Mutating a nanobody against the cell division protein SepF

Target, SepF: MVKQLIEKLKGIKGKIMQPKEGGSSEEFVELEPIPKKPAAKIYCEKYTLEEFEDVKYILNALRTGYVITIINIKPLAEKSRVELQRAINKIKKTTETLDGQVIAIDEDWVIAAPGFVEIRKGQKGSVE

Starting nanobody, numbered sequentially along the chain: QVQLVETGGGLVQTGGSLRLSCKASGRNFDLYSMGWFRQAPGKERDFVAKIGVIGDTTTYADSVKGRFTISRDNASNMVYLLMNNLKPEDTAVYYCAADSWLSTGSGSWEDYDYWGQGTQVTVSS

Folding the sequences together gives this model.
Amino acid sequence: MVKQLIEKLKGIKGKIMQPKEGGSSEEFVELEPIPKKPAAKIYCEKYTLEEFEDVKYILNALRTGYVITIINIKPLAEKSRVELQRAINKIKKTTETLDGQVIAIDEDWVIAAPGFVEIRKGQKGSVE
Amino acid sequence: QVQLVETGGGLVQTGGSLRLSCKASGRNFDLYSMGWFRQAPGKERDFVAKIGVIGDTTTYADSVKGRFTISRDNASNMVYLLMNNLKPEDTAVYYCAADSWLSTGSGSWEDYDYWGQGTQVTVSS
């Protein structure tokens, strides 16, 4: 017997549903795995730079083209300013290749975003 | 927070020179693009010069090209404006400013998030 999607939706989890008295167990049939094709979802992902090598995860996320990276730079900044500068330069170069933007937020955070994103300052009624 | 303090202003005769200094405090000063702006009485702040995060680029207003030089020393958290061949029209309060946009150059004062209190430069005839 084919479990119908409609019955599954009506059975919204837990509960007690209005199960028929027939005691039919809710058959859970895994439909064909659907490739994730979200309707243009944009992801924000938090990263922490503890070592220079952590940059690779940020760059991989940026290269997908759909991830905004929110980066805590404080641990690396406290360890080595030279390594922080190398990491930031690498993030900047990759982001610019993607036509994206990189902005510092206060002292400890950087946002890098791919090219479909435009980072803007909040406005107080400015023109242009 | 980045805090900026300008020094080096003063009175100078036409044709003279001054070097302005800007001391930045706070962490990660070397992540910010830096600029100098100036404001004459009754006028809006005008762009003077800017320098990229690691000193990789410099941009000057046309009125100061060839006379002014911006530089930075990230080891000491300093930004400098060397002003040569000064003219009376250079008289203004000069402001140091920090821009948090790491990937985009800007000459607009509206893009700068942190400002010093300014230092007066007066060029006498």

All structures and mutation effects described here were inferred from computational predictions, and none was measured.

The first trial, D30→Q/Y32→E in the nanobody's CDR1, was predicted to diminish binding. D30 had formed a salt bridge with target R81, and Y32 a hydrogen bond to the backbone of target D106. The variant could not be placed reliably, but glutamine lacks the charge for that bridge, and glutamate may be unwelcome beside an acidic loop. The starting design remained the running best.

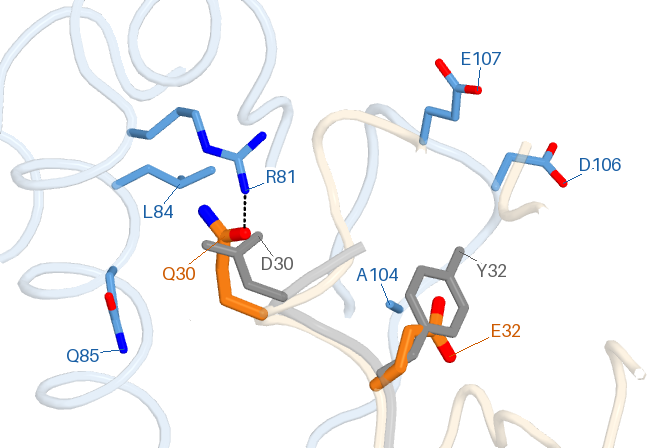
D30→Q/Y32→E near target R81 and D106, with old side chains gray, new ones orange and target residues blue. Dashes in these pictures mark polar contacts in a single prediction; the discussion ignores those that don't recur across predictions.

In CDR3, L102→G/T104→S was disfavored by the calculation. L102 had paired its backbone with target V102 and rested against target V102, I103, A104 and V110, whereas T104 had no consistent contact. The new binding geometry was uncertain, though glycine plausibly removed a hydrophobic anchor and loosened the loop.

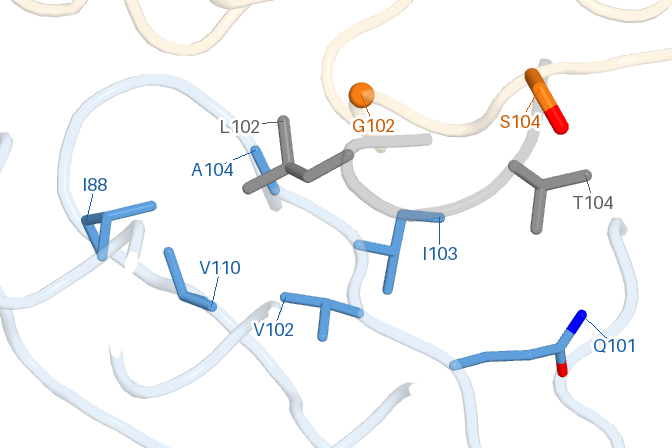
L102→G/T104→S laid onto the earlier design's pose, near target V102, I103, A104 and V110.

With L31→D/S100→T, predicted binding was greatly reduced. L31 had touched target I88, and S100 had shared a backbone hydrogen bond with target A104. No dependable pose emerged. A charge against a hydrophobic surface and a branched side chain at the backbone pairing could each have been costly.

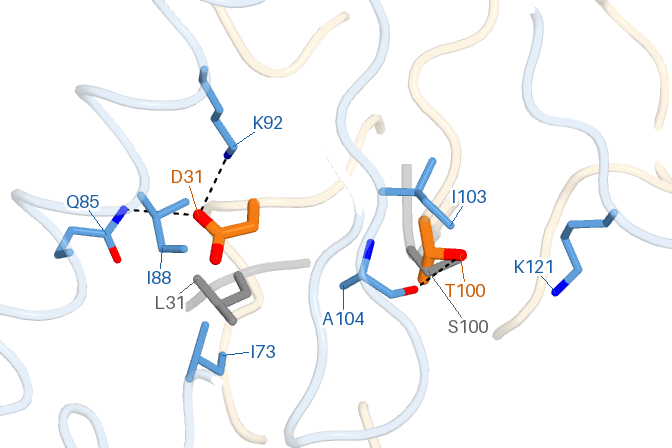
L31→D/S100→T near target I88 and A104.

The CDR1 pair R27→F/Y32→G was predicted to be deleterious. Although close to the like-charged target K74, R27 had made salt bridges with target E107 and D108. The model could not settle on a placement, but phenylalanine cannot offer those bridges, nor glycine the tyrosine's hydrogen bond.

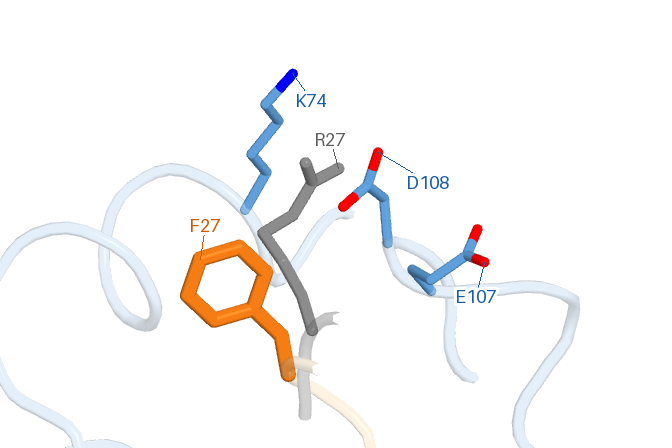
R27→F near target K74, E107 and D108.

Next came W101→N/S103→N in CDR3, and predicted binding was improved. W101 had lain against target Q101, I103, I119 and K121, while N101 only grazed the surface. N103 gave up the serine's backbone pairing with target V102 but still hydrogen-bonded to that backbone, and added a bond to target T95. Binder L31 also gained contact with target A104 and V110. Less bulk or the new polar contact may have helped. The pair became the running best.

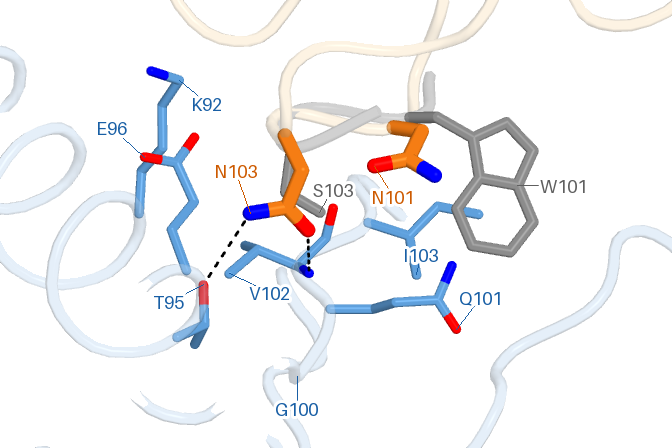
W101→N/S103→N near target T95, Q101, V102 and I103.

G55→E in CDR2 left predicted binding essentially unchanged. The glycine had no lasting contact, and the glutamate merely brushed target N89, probably staying largely in solvent. Small gains and losses appeared elsewhere, and the mutation was not kept.

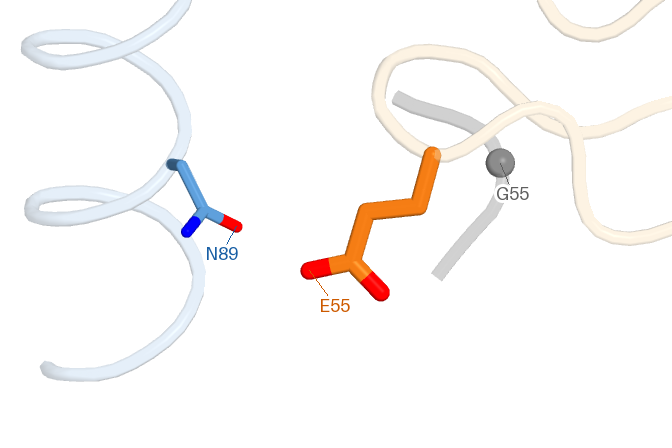
G55→E near target N89.

R27→S/I54→R was expected to reduce affinity sharply, and the running best stood. Serine removed the charge that had paired with target E107 and D108. In CDR2, I54 had leaned on target N89, in a helix whose basic residues might repel an arginine. With no trustworthy pose, either explanation remained tentative.

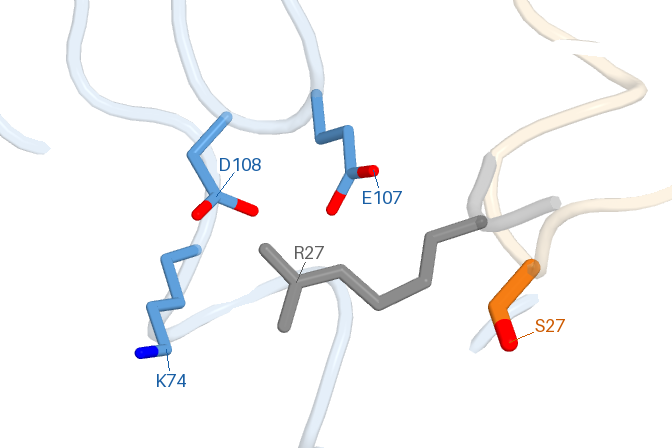
R27→S laid onto the earlier design's pose, near target K74, E107 and D108.

The calculation disfavored S100→F/N101→W in CDR3. F100 preserved the backbone bond to target A104, and the restored tryptophan touched target I103, I119 and K121. However, binder Y32 lost its hydrogen bond to target D106, and binder L31 its contact with target V110. Added bulk in CDR3 may have disturbed the neighboring CDR1.

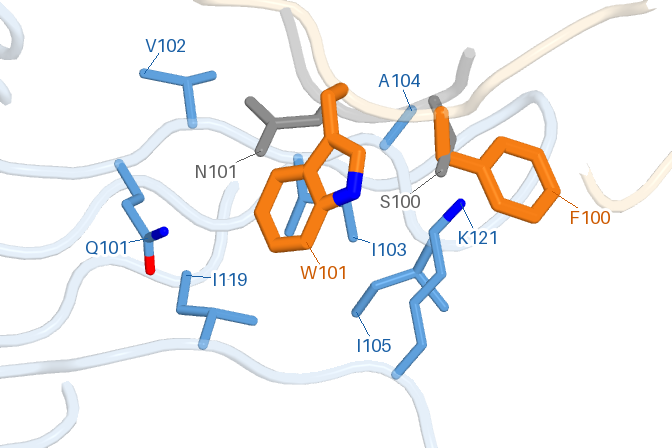
S100→F/N101→W near target I103, A104, I119 and K121.

Predicted binding was reduced by D111→S/D113→G, later in CDR3. D111 had reached target K121 through a backbone hydrogen bond, and D113 through a salt bridge. S111 made no steady contact, G113 scarcely met the lysine, and binder D99 lost its own bridge to it. This suggested that the lysine is best met by a cluster of acidic side chains.

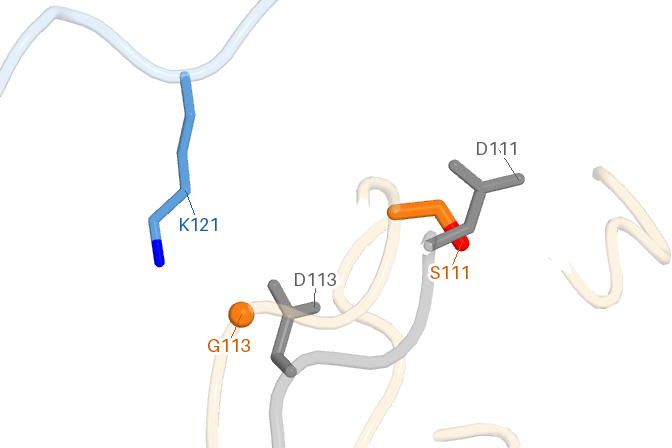
D111→S/D113→G near target K121.

The single mutation S100→N was predicted to diminish binding. Asparagine kept the serine's contacts with target A104 and added a hydrogen bond to its backbone, but binder Y32 again lost its bond to target D106. Even modest extra bulk seemed unwelcome here, and an additional hydrogen bond did not compensate.

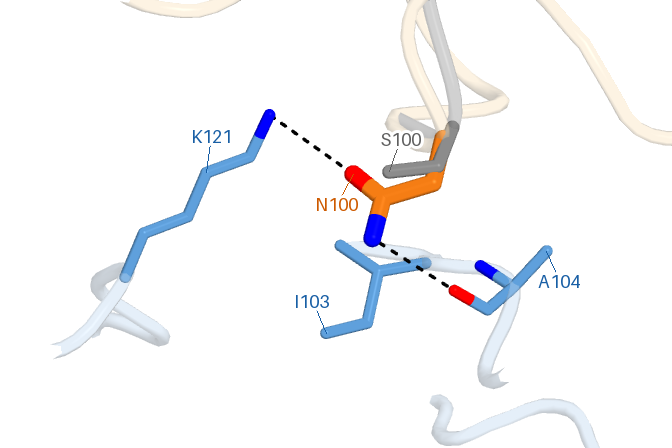
S100→N near target I103 and A104.

In CDR2, D56→E was predicted to be neutral. The aspartate had only skimmed target N89, K92 and K93, while the longer glutamate formed a salt bridge with target K92. Exposed bridges often gain little over contact with water, which may explain the result. D56 was retained.

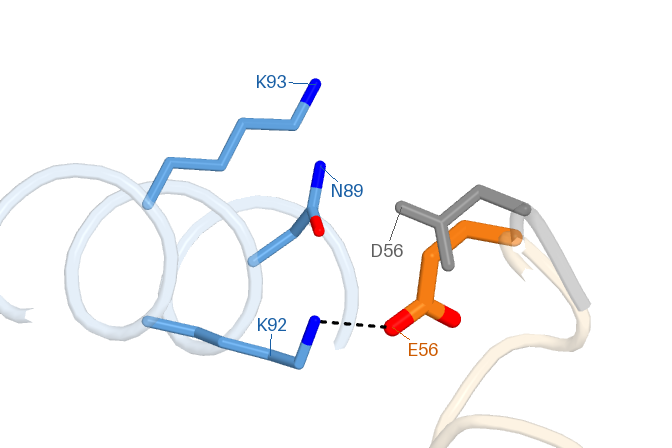
D56→E near target N89, K92 and K93.

The CDR3 mutations N103→R/D111→E were expected to reduce affinity. R103 lost the asparagine's hydrogen bonds to target T95 and V102 and made only glancing contacts, with no salt bridge to the nearby target E96. E111 retained the backbone bond to target K121. The contacts therefore pointed to position 103, although it was not tested alone.

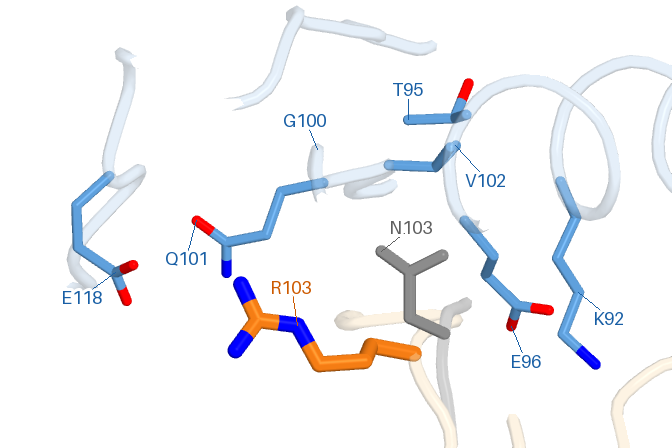
N103→R near target T95, E96 and V102.

L102→I/D111→K was also disfavored by the calculation. I102 kept the backbone pairing with target V102 and reached target I88, K92 and V110, but no longer touched target A104. K111 lost the aspartate's backbone bond to target K121 and put a like charge near it. Repulsion or the isoleucine's different shape could have outweighed the new contacts.

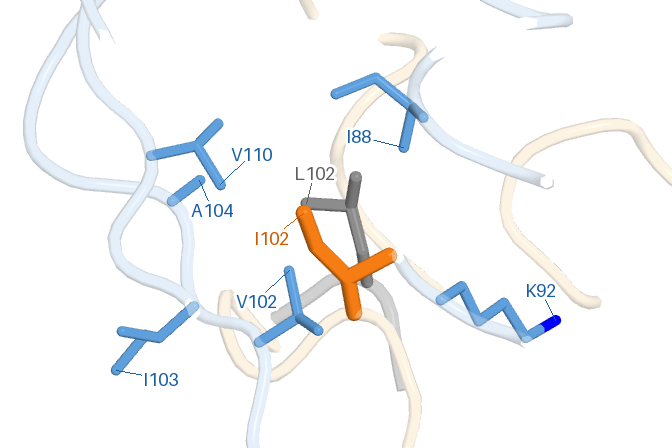
L102→I near target I88, K92, V102, A104 and V110.

G55→E/L102→M was predicted to boost binding. This time E55 formed a salt bridge with target K93. M102 held on to target V102 and A104 and, while giving up target I103, extended to target I88 and V110. Binder N28 also gained a hydrogen bond to target R81. Since G55→E alone had been predicted to be neutral, the gain probably came from the flexible methionine or from the combination. Both entered the running best.

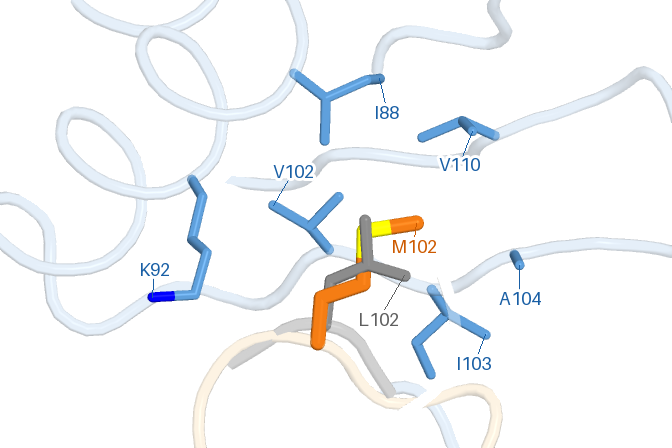
L102→M near target I88, V102, A104 and V110.

L31→I/N101→W was predicted to be deleterious and was discarded. I31 touched target I73 and A104 in place of the leucine's partner, target I88. W101 spread far more widely than the asparagine, from target Q101 and I103 to target I119, R120 and K121, but binder N103 lost its hydrogen bond to target T95. As with the earlier return to tryptophan, broader contact came without a predicted benefit.

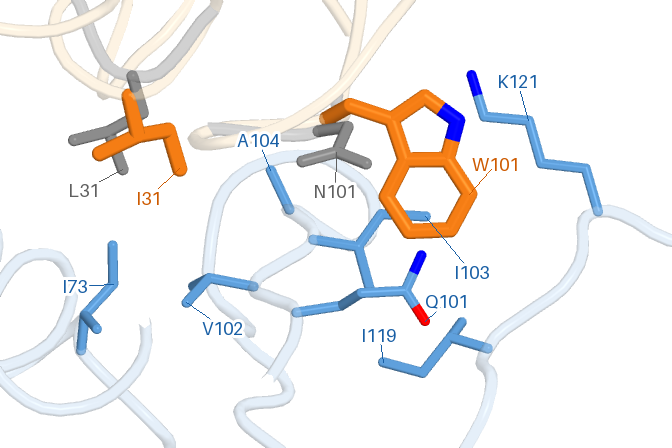
L31→I/N101→W near target I73, I103, A104, I119 and K121.

S33→V in CDR1 was expected to enhance affinity and was kept. Neither side chain made sustained contact with SepF. Elsewhere, binder M102 gained contact with target K92, while binder N103 lost its touch on target Q101 and its hydrogen bond to target V102. These contacts did not explain the gain, though valine may have supported the loops from within.

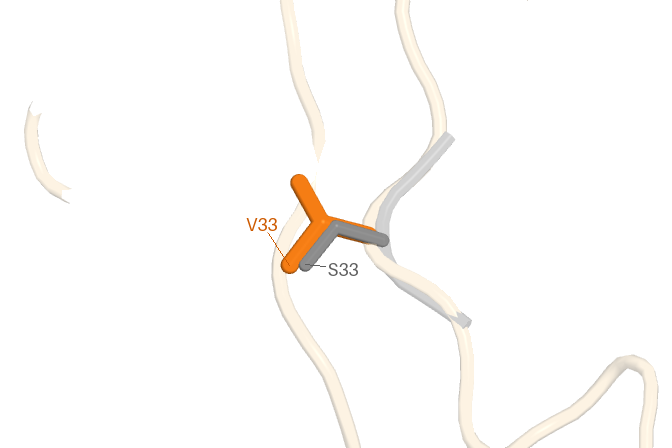
S33→V, with no target residue close enough to be drawn.

The best design overall carried S33→V/G55→E/W101→N/L102→M/S103→N. Its predicted binding was greatly improved over the start, and its modelled interface was moderately confident.

Final nanobody: QVQLVETGGGLVQTGGSLRLSCKASGRNFDLYVMGWFRQAPGKERDFVAKIGVIEDTTTYADSVKGRFTISRDNASNMVYLLMNNLKPEDTAVYYCAADSNMNTGSGSWEDYDYWGQGTQVTVSS

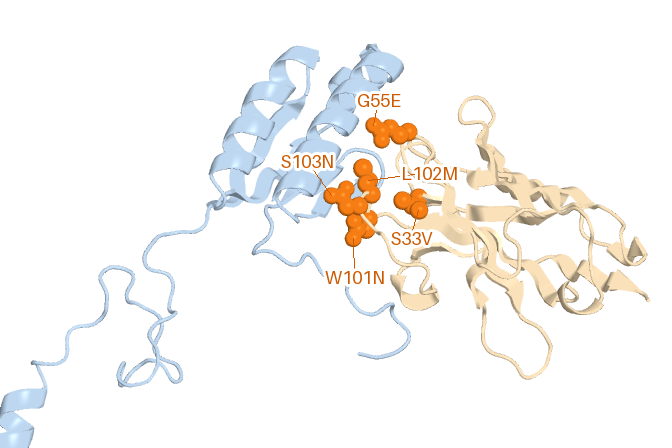
The final complex, with SepF pale blue, the nanobody pale orange and side chains that differ from the start as orange spheres.

On this surface of SepF, the predictions favored a CDR3 that pairs its backbone with the target strand at V102 and A104. Along that stretch of the binder, they favored a small serine at 100, asparagine over tryptophan at 101, a flexible hydrophobic methionine at 102 reaching target I88 and V110, and asparagine at 103 bonding to target T95. Binder L31 and I54 supplied further hydrophobic contact with target I88, Y32 rested on target A104, and valine was preferred to serine at binder position 33.

Around this core, the calculations favored complementary charges: binder R27 for target E107 and D108, binder D30 for target R81, and binder D99, D111 and D113 around target K121. Acidic side chains at binder positions 55 and 56 were tolerated but brought no predicted gain alone. The predictions argued against enlarging binder position 100, stripping the side chain from 102, placing a charge at 31, or removing those complementary charges. Most of these preferences came from paired mutations, so they are firmer for the combinations than for any one residue.